Designing a minibinder for the UPF0102 protein CMUST_09570

The target is the Corynebacterium UPF0102 protein CMUST_09570, or possibly one domain of it. The site spans a helix, neighbouring strands and their loops, and it presents hydrophobic side chains alongside polar groups.

Target sequence: MVHLPVGVVRNNHNREIGDAGENIAAQFLISRQYIIVARNVRYVAGELDLIARSPHGAIVFVEVKTRTGKNYGNVEAVSPNKLRKMRRAAALWLRDKPWKDVRFDVVAITLNQTGTHEIDWYQGVDSGAC

Starting binder, 78 residues in three helices with loops: QAGRKLYPDVAENLRQNYELALEAINAEADEEKKKAEKKKLKRFEKALEYAEKHADEFTDPETLFDKAADIFRGFYPQ

Predicted complex (target, then binder):
């Protein structure tokens, strides 16, 4: 209902879209009994949008992709370069923690103009299935 | 260490999750789905209470987190 105020610069608009998508992804994972343990973890080597604990105790590193408008099922897989950067960031985050099973996921959020959204969840993208 | 929230307060972390879940529930229009999510929110509330109450009983924040998470998942309902 409320739209962005007049005069908001485009970087702020894109940042607000990304923040909204990230919150939707986090809420979705919590509804699936995940617990978000960290957000927006950044290193020189790479970055991690969300880090969660699964209901079975695994550490799940989640890339959140947010977009607006119509999509005809063209949700993108994580590129090999992006996955490599995610793996490096994950290794840094895990370096002082007990070993646990790890998984890398993508959550794609499509924001519709009506204020509704669609969620596509791709689990285990690091297993070579993508 | 990254130096930022490398050792997060377990209660603070769970409170942030609780608030996100509550926000989603308040926005939900489907009454049956809202009811189901409210049940999970009550378990989350108990998990948060556990973490706050027992914070000083564990020297390892990972152990405190795991016990609180079990309550959220329904293994320790009280």
């Amino acid at each position: 209902m409320v739209h962005l105020p007049v005069g908001v610069v485009r970087n702020n608009h894109n940042r607000e879209i990304g923040d909204a998508g990230e919150n939707i992804a986090a809420q979705f994972l919590i509804s699936r009994q995940y617990i978000i343990v960290a957000r927006n973890v950044r290193y020189v080597a790479g970055e991690l949008d969300l880090i969660a604990r699964s209901p079975h105790g695994a550490i799940v590193f989640v890339e959140v992709k947010t977009r607006t408008g119509k999509n005809y099922g063209n949700v993108e897989a994580v590129s090999p370069n992006k996955l490599r950067k995610m793996r490096r960031a994950a290794a840094l985050w895990l370096r002082d923690k007990p070993w646990k099973d790890v998984r890398f996921d993508v959550v794609a959020i499509t924001l519709n103009q009506t204020g509704t959204h669609e969620i596509d969840w791709y689990q285990g993208v690091d297993s070579g299935a993508c | 260490q990254a130096g930022r929230k490398l050792y997060p307060d377990v209660a603070e972390n769970l409170r942030q999750n609780y608030e996100l879940a509550l926000e989603a529930i308040n926005a939900e229009a489907d009454e049956e789905k809202k009811k189901a999510e409210k049940k999970k929110l009550k378990r989350f509330e108990k998990a948060l209470e556990y973490a706050e109450k027992h914070a000083d009983e564990f020297t390892d924040p990972e152990t405190l987190f795991d016990k609180a998470a079990d309550i959220f998942r329904g293994f320790y309902p009280q």

All complexes described here are computed, and the binding outcomes are predictions drawn from them rather than measurements. Each step makes changes in the parent sequence, meaning the best design so far, and is judged against it. Changes are always in the binder, and target residues are identified as such.

1. The changes p.Phe44Asn and p.Phe72His replace aromatic residues in helices 2 and 3. Phe44 grazes target Ile30, and Phe72 rests against target Gln33 and Ile35. Carrying both changes, the binder is predicted to be severely impaired in binding, and the parent sequence stays. The variant cannot be placed reliably on the target. Lost hydrophobic surface is a likely cause, though neither change is tested alone.

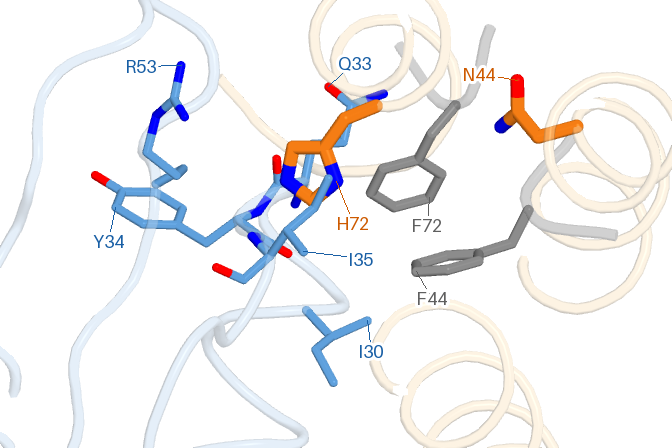
The changes p.Phe72His and p.Phe44Asn, overlaid on the parent pose near target Ile30, Gln33 and Ile35, with old side chains gray, new ones orange and target residues blue. The close-ups each come from a single predicted structure, whose polar contacts are dashed; a bond that most other predictions lack is treated as absent in the text.

2. The changes p.Lys40Ile and p.Arg73Trp replace basic residues in helices 2 and 3 that hydrogen-bond to the backbone of target Ser31 and Pro55, respectively. The model indicates improved binding, and this variant becomes the parent sequence. Ile40 lies against target Ile30 and Ser31. Trp73 covers target Ile35, Arg53, Ser54 and Pro55 and hydrogen-bonds to the backbone of target Gln33. Together they probably bury more nonpolar surface.

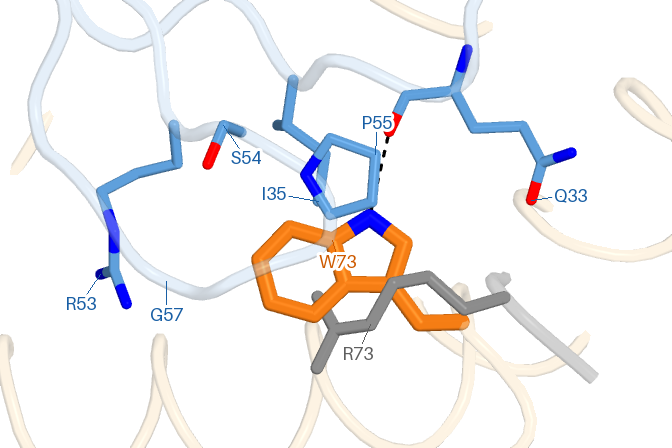
The change p.Arg73Trp with target Gln33, Ile35, Arg53, Ser54 and Pro55.

3. Next come p.Phe44Gln and p.Glu62Phe. Phe44 now contacts target Ile30 and Ile35, while Glu62 in helix 3 meets target Pro98. One would expect this variant to bind far more weakly, so it is dropped. No dependable pose emerges. As in step 1, a polar amide replaces Phe44, which suggests that the ring supports the interface or the fold.

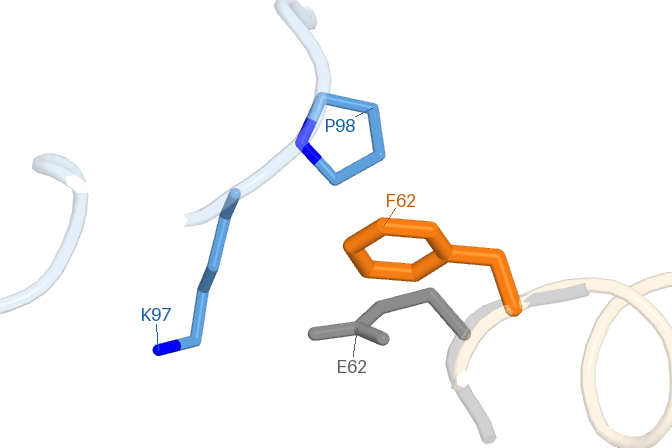
The change p.Glu62Phe, overlaid on the parent pose near target Lys97 and Pro98.

4. This step pairs p.Arg4Asn with p.Asn13Trp. Arg4, in a loop, has no lasting target contact, whereas Asn13 in helix 1 hydrogen-bonds to the backbone of target Ile36 and Val37. With these in place, predicted binding is much weaker, and the parent sequence stays. Asn4 remains unengaged, and Trp13 only brushes target Val37. Its large ring may fit poorly beside the strand.

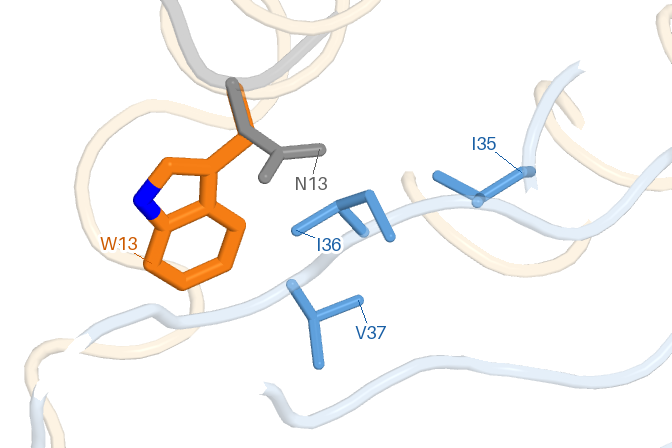
The change p.Asn13Trp with target Ile35, Ile36 and Val37.

5. The changes p.Glu23Asp and p.Glu62Ala shorten acidic residues. Glu23 in helix 1 hydrogen-bonds to target Gln27, and Glu62 touches target Pro98. The resulting sequence is predicted to bind about as tightly and is not adopted. Asp23 scarcely reaches target Gln27, and Ala62 loses contact. The old contacts seem dispensable, although new packing of Leu6 against target Trp93 may compensate.

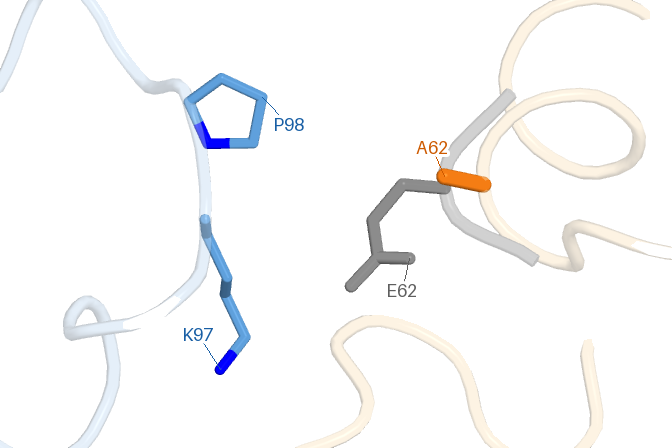
The change p.Glu62Ala with target Lys97 and Pro98.

6. Here the changes are p.Ala21Leu and p.Ile40Pro. Ala21 in helix 1 skims target Ile30, and Ile40 contacts target Ile30 and Ser31. The pair is expected to weaken the complex and is discarded. Leu21 settles against target Ile30, but Pro40 disengages and Phe44 loses that same target residue. Proline, lacking a backbone NH, may distort helix 2.

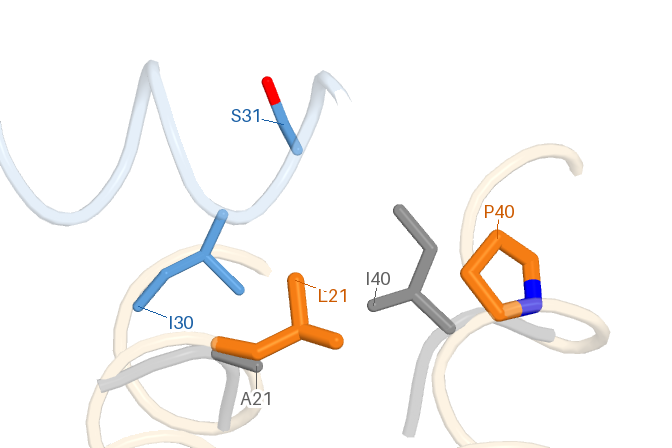
The changes p.Ala21Leu and p.Ile40Pro with target Ile30 and Ser31.

7. The changes p.Leu6Ala and p.Glu37Phe alter residues in helices 1 and 2 that lack steady target contacts. Carrying them, the binder is improved in predicted binding and becomes the parent sequence. Ala6 stays clear of the target, while Phe37 leans on target Ser31. Glu23 loses its hydrogen bond to target Gln27. The ring plausibly extends the interface, but its contribution cannot be separated from that of Ala6.

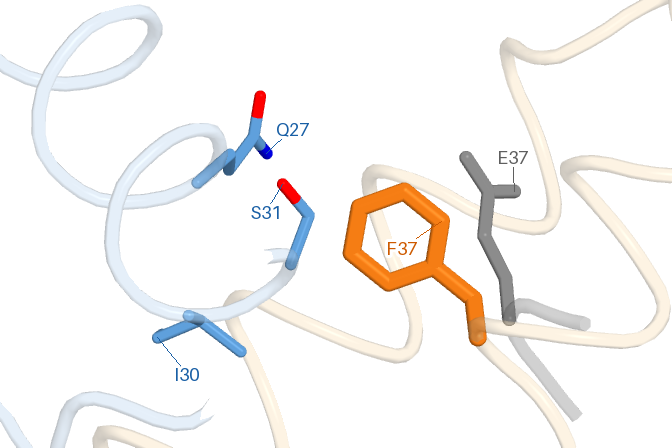
The change p.Glu37Phe with target Gln27, Ile30 and Ser31.

8. This step combines p.Asn13Ile, at the residue bonded to the target strand, with p.Ala36Arg, at an unengaged position in helix 2. Modelling gives essentially unaltered binding, so the parent sequence stays. Ile13 lightly touches target Ile36 and Val37, and Arg36 grazes target Ser31. The hydrogen bonds of Asn13 appear replaceable, perhaps because Tyr7 now engages target Val37 and Arg53.

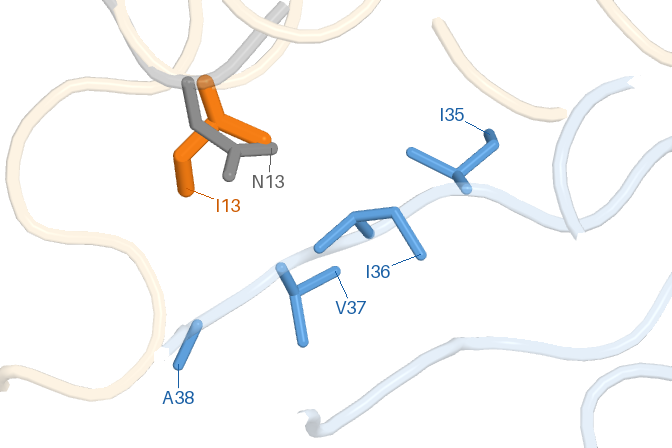
The change p.Asn13Ile with target Ile35 through Ala38.

9. The changes p.Glu19Asp and p.Pro61Ala fall in helices 1 and 3, at residues without persistent target contacts. One would expect the variant to bind about as tightly as the parent sequence, which is retained. Neither new residue engages the target, which probably explains the neutral result.

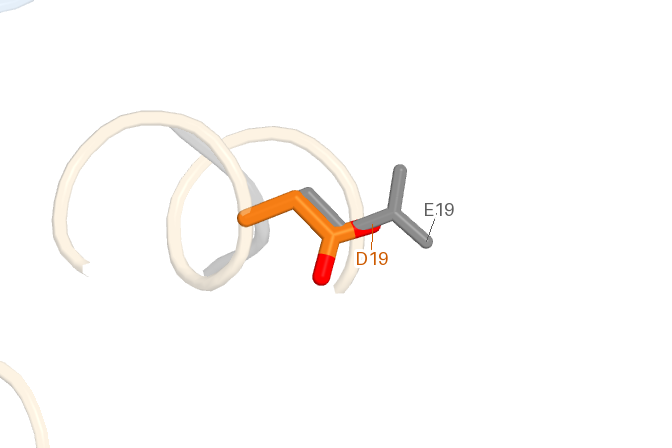
The change p.Glu19Asp, with no target residue near enough to draw.

10. Next are p.Leu14Val and p.Phe72Glu. Leu14 in helix 1 just reaches target Ile35, and Phe72 covers target Gln33 and Ile35. With both in place, computed binding is far weaker, and neither is kept. Neither new residue holds a contact, and Trp73 comes away from target Arg53, Ser54 and Pro55. A carboxylate is probably costly to bury beside target Ile35.

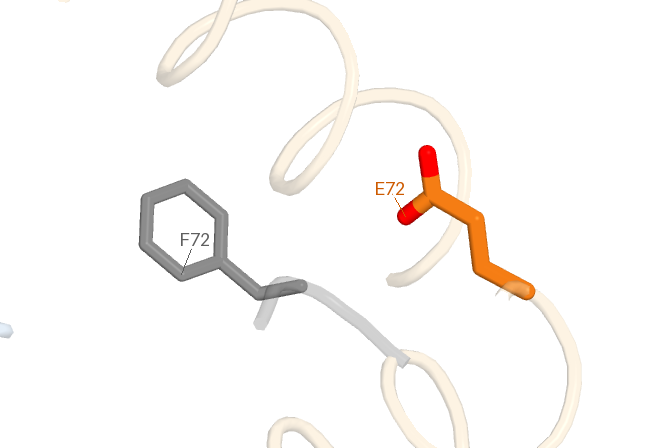
The change p.Phe72Glu, with the parent overlaid on the new pose and no target residue near enough to draw.

11. The changes p.Asn13Arg and p.Ile40Met lengthen the residue bonded to the target strand and the one contacting target Ile30 and Ser31. This sequence is predicted to bind much more loosely and is dropped. Arg13 lies against target Val37 without the backbone bonds, Met40 meets target Ile30 and Gln33, and Phe65 loses target Arg53. The longer side chains may shift the fit.

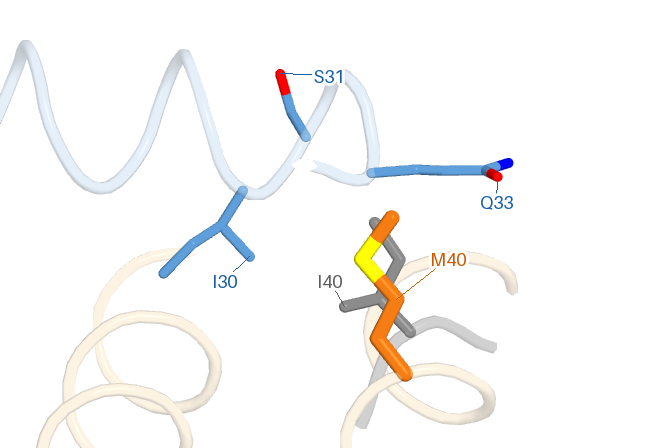
The change p.Ile40Met with target Ile30, Ser31 and Gln33.

12. Now p.Asn13Arg accompanies p.Phe44Ser. Asn13 bonds to target Ile36 and Val37, and Phe44 rests on target Ile30 and Ile35. The pair is expected to weaken the complex greatly, so the parent sequence stays. Without a trustworthy pose, new contacts cannot be assigned. Either a bulky residue 13 or a small, polar residue 44 could be responsible.

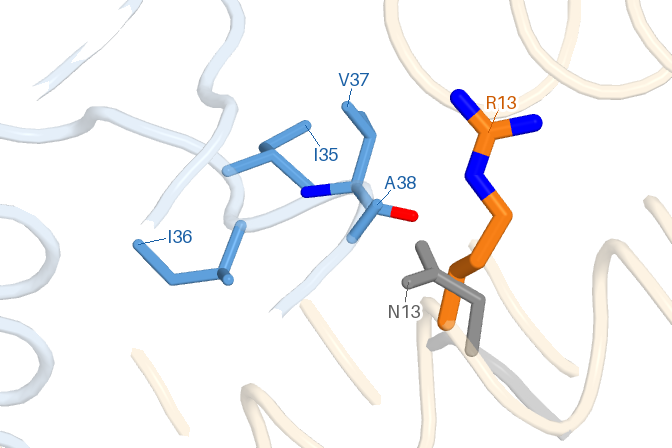
The change p.Asn13Arg, overlaid on the parent pose near target Ile35 through Ala38.

13. This step makes p.Glu23Tyr and p.Phe72Leu. Glu23 now only skims target Gln27, while Phe72 contacts target Gln33 and Ile35. Carrying these changes, the binder is strongly impaired in modelled binding and is set aside. Tyr23 remains marginal, Leu72 keeps only target Ile35, and the backbone of Leu20 loses its hydrogen bond to target Gln27. Position 72 may need the reach of a ring as well as hydrophobicity.

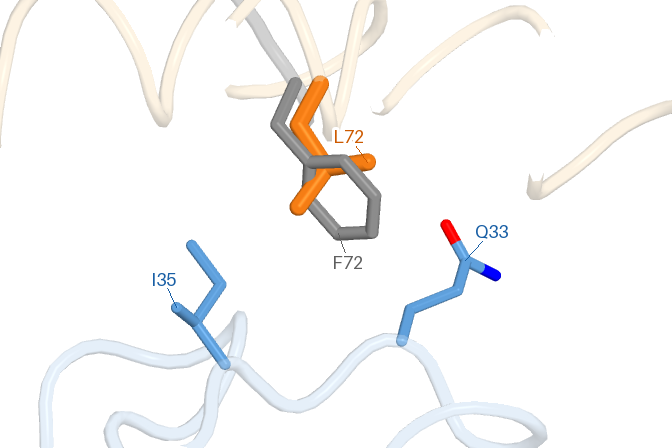
The change p.Phe72Leu with target Gln33 and Ile35.

14. The changes p.Asn13Tyr and p.Asn17Trp replace helix 1 amides that hydrogen-bond to the backbone of target Ile36. Asn17 also nestles against target Ile30 and Ile36. The model indicates greatly impaired binding, and the parent sequence stays. The placement of the variant is uncertain, but large rings plausibly crowd the target strand.

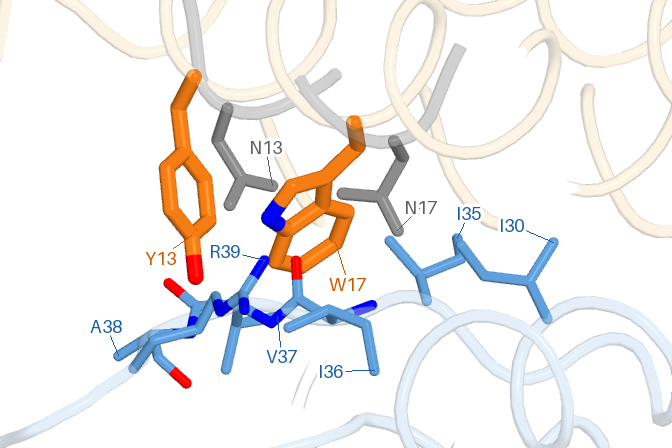
The changes p.Asn17Trp and p.Asn13Tyr, overlaid on the parent pose near target Ile30 and Ile35 through Arg39.

15. The changes p.Phe37Glu and p.Ile40Leu both lie in helix 2. Both old residues touch target Ser31, and Ile40 also meets target Ile30. One would expect this variant to bind far more weakly, and it is discarded. The binder adopts a different pose in which neither new residue engages the target. This face of helix 2 may therefore help set the orientation.

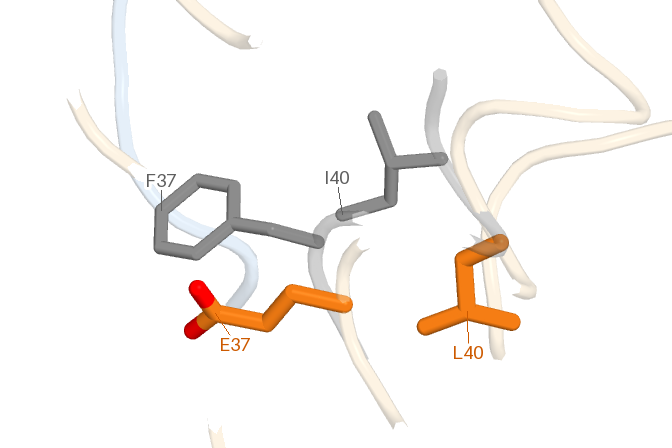
The changes p.Ile40Leu and p.Phe37Glu, with the parent overlaid on the new pose and no target residue near enough to draw.

16. Here p.Asn13Leu joins p.Ile40Leu, altering the residue bonded to the target strand and the one against target Ile30 and Ser31. With these in place, predicted binding is about the same, and the parent sequence stays. Leu13 rests on target Val37, Leu40 keeps the old contacts, and Tyr7 hydrogen-bonds to target Arg53. Leucine thus seems acceptable at position 40, which suggests that losing Phe37, alone or in combination, matters in step 15.

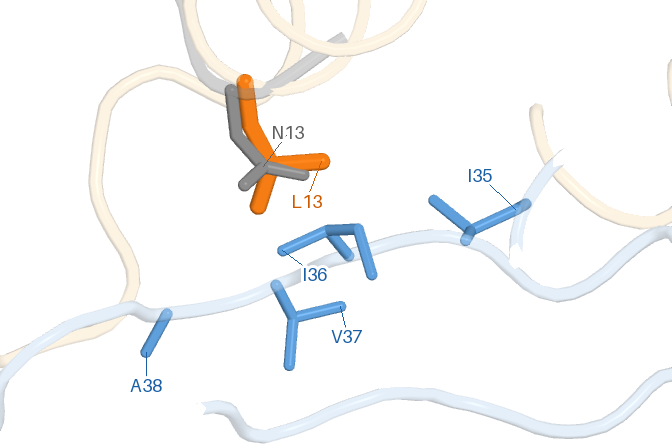
The change p.Asn13Leu with target Ile35 through Ala38.

17. This step pairs p.Ile40Thr with p.Asp66Val. Ile40 contacts target Ile30 and Ser31, and Asp66 in helix 3 forms a salt bridge with target Arg53. The resulting sequence is predicted to bind much more loosely and is dropped. No reliable pose is found. Reduced nonpolar surface and the loss of the charge pair may both contribute.

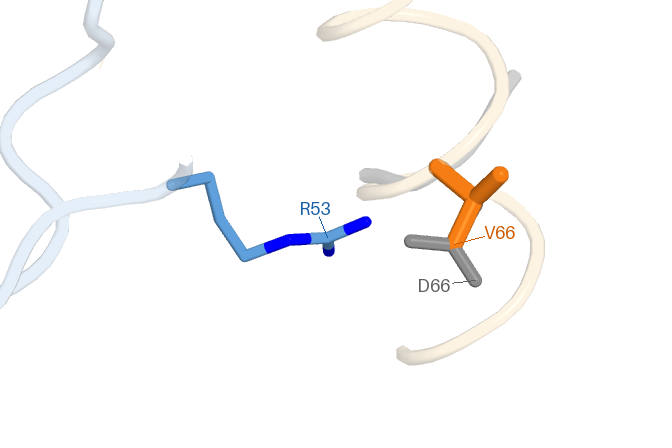
The change p.Asp66Val, overlaid on the parent pose near target Arg53.

18. The changes are p.Asn17Asp and p.Phe65Leu. Asn17 bonds to the backbone of target Ile36, and Phe65 in helix 3 lies across target Ile35, Val37 and Arg53. The pair is expected to weaken the complex severely, and the parent sequence stays. The variant has no well-defined pose. Aspartate lacks the hydrogen-bond donor of asparagine, and leucine covers less surface than phenylalanine, so either could be the cause.

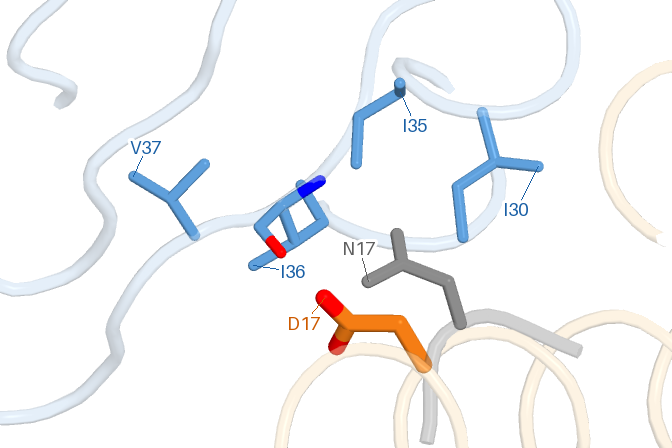
The change p.Asn17Asp, overlaid on the parent pose near target Ile30, Ile35, Ile36 and Val37.

The best design overall comes from step 7 and carries p.Leu6Ala, p.Glu37Phe, p.Lys40Ile and p.Arg73Trp. It is predicted to bind better than the starting binder, and its interface is modelled with confidence.

Final sequence: QAGRKAYPDVAENLRQNYELALEAINAEADEEKKKAFKKILKRFEKALEYAEKHADEFTDPETLFDKAADIFWGFYPQ

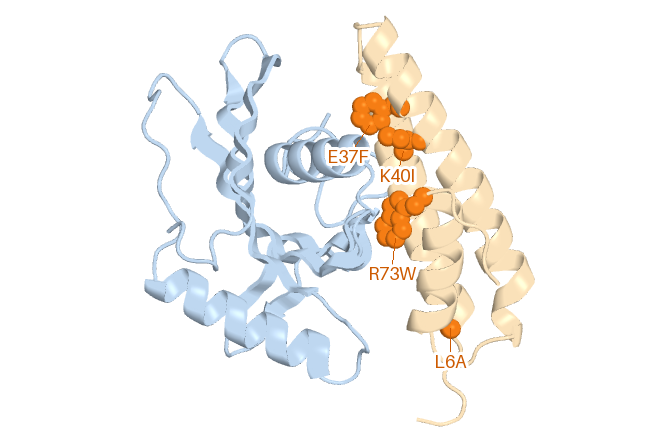
The final complex, with the target pale blue, the binder pale orange and side chains that differ from the start as orange spheres.

The predictions favor a hydrophobic face over target Ile30, Ser31 and Ile35. Helix 2 supplies Phe37, Phe44 and isoleucine at position 40, where leucine is tolerated with Phe37 present. Helix 3 supplies the rings of Phe65, Phe72 and Trp73, the last extending to target Pro55. Leu20 and Ala24 lie against target Gln27, the amide of Asn17 meets the backbone of target Ile36, and acidic Asp66 pairs with target Arg53. Position 13 accepts asparagine, isoleucine or leucine, while positions 19, 23, 61 and 62 tolerate the smaller residues tried.

Because all changes come in pairs, individual preferences remain inferences. With that limit, the predictions disfavor tryptophan, tyrosine or arginine at position 13, proline, threonine or methionine at 40, and polar residues at 44, as well as the tested replacements of Asn17, Phe37, Phe65, Asp66 and Phe72.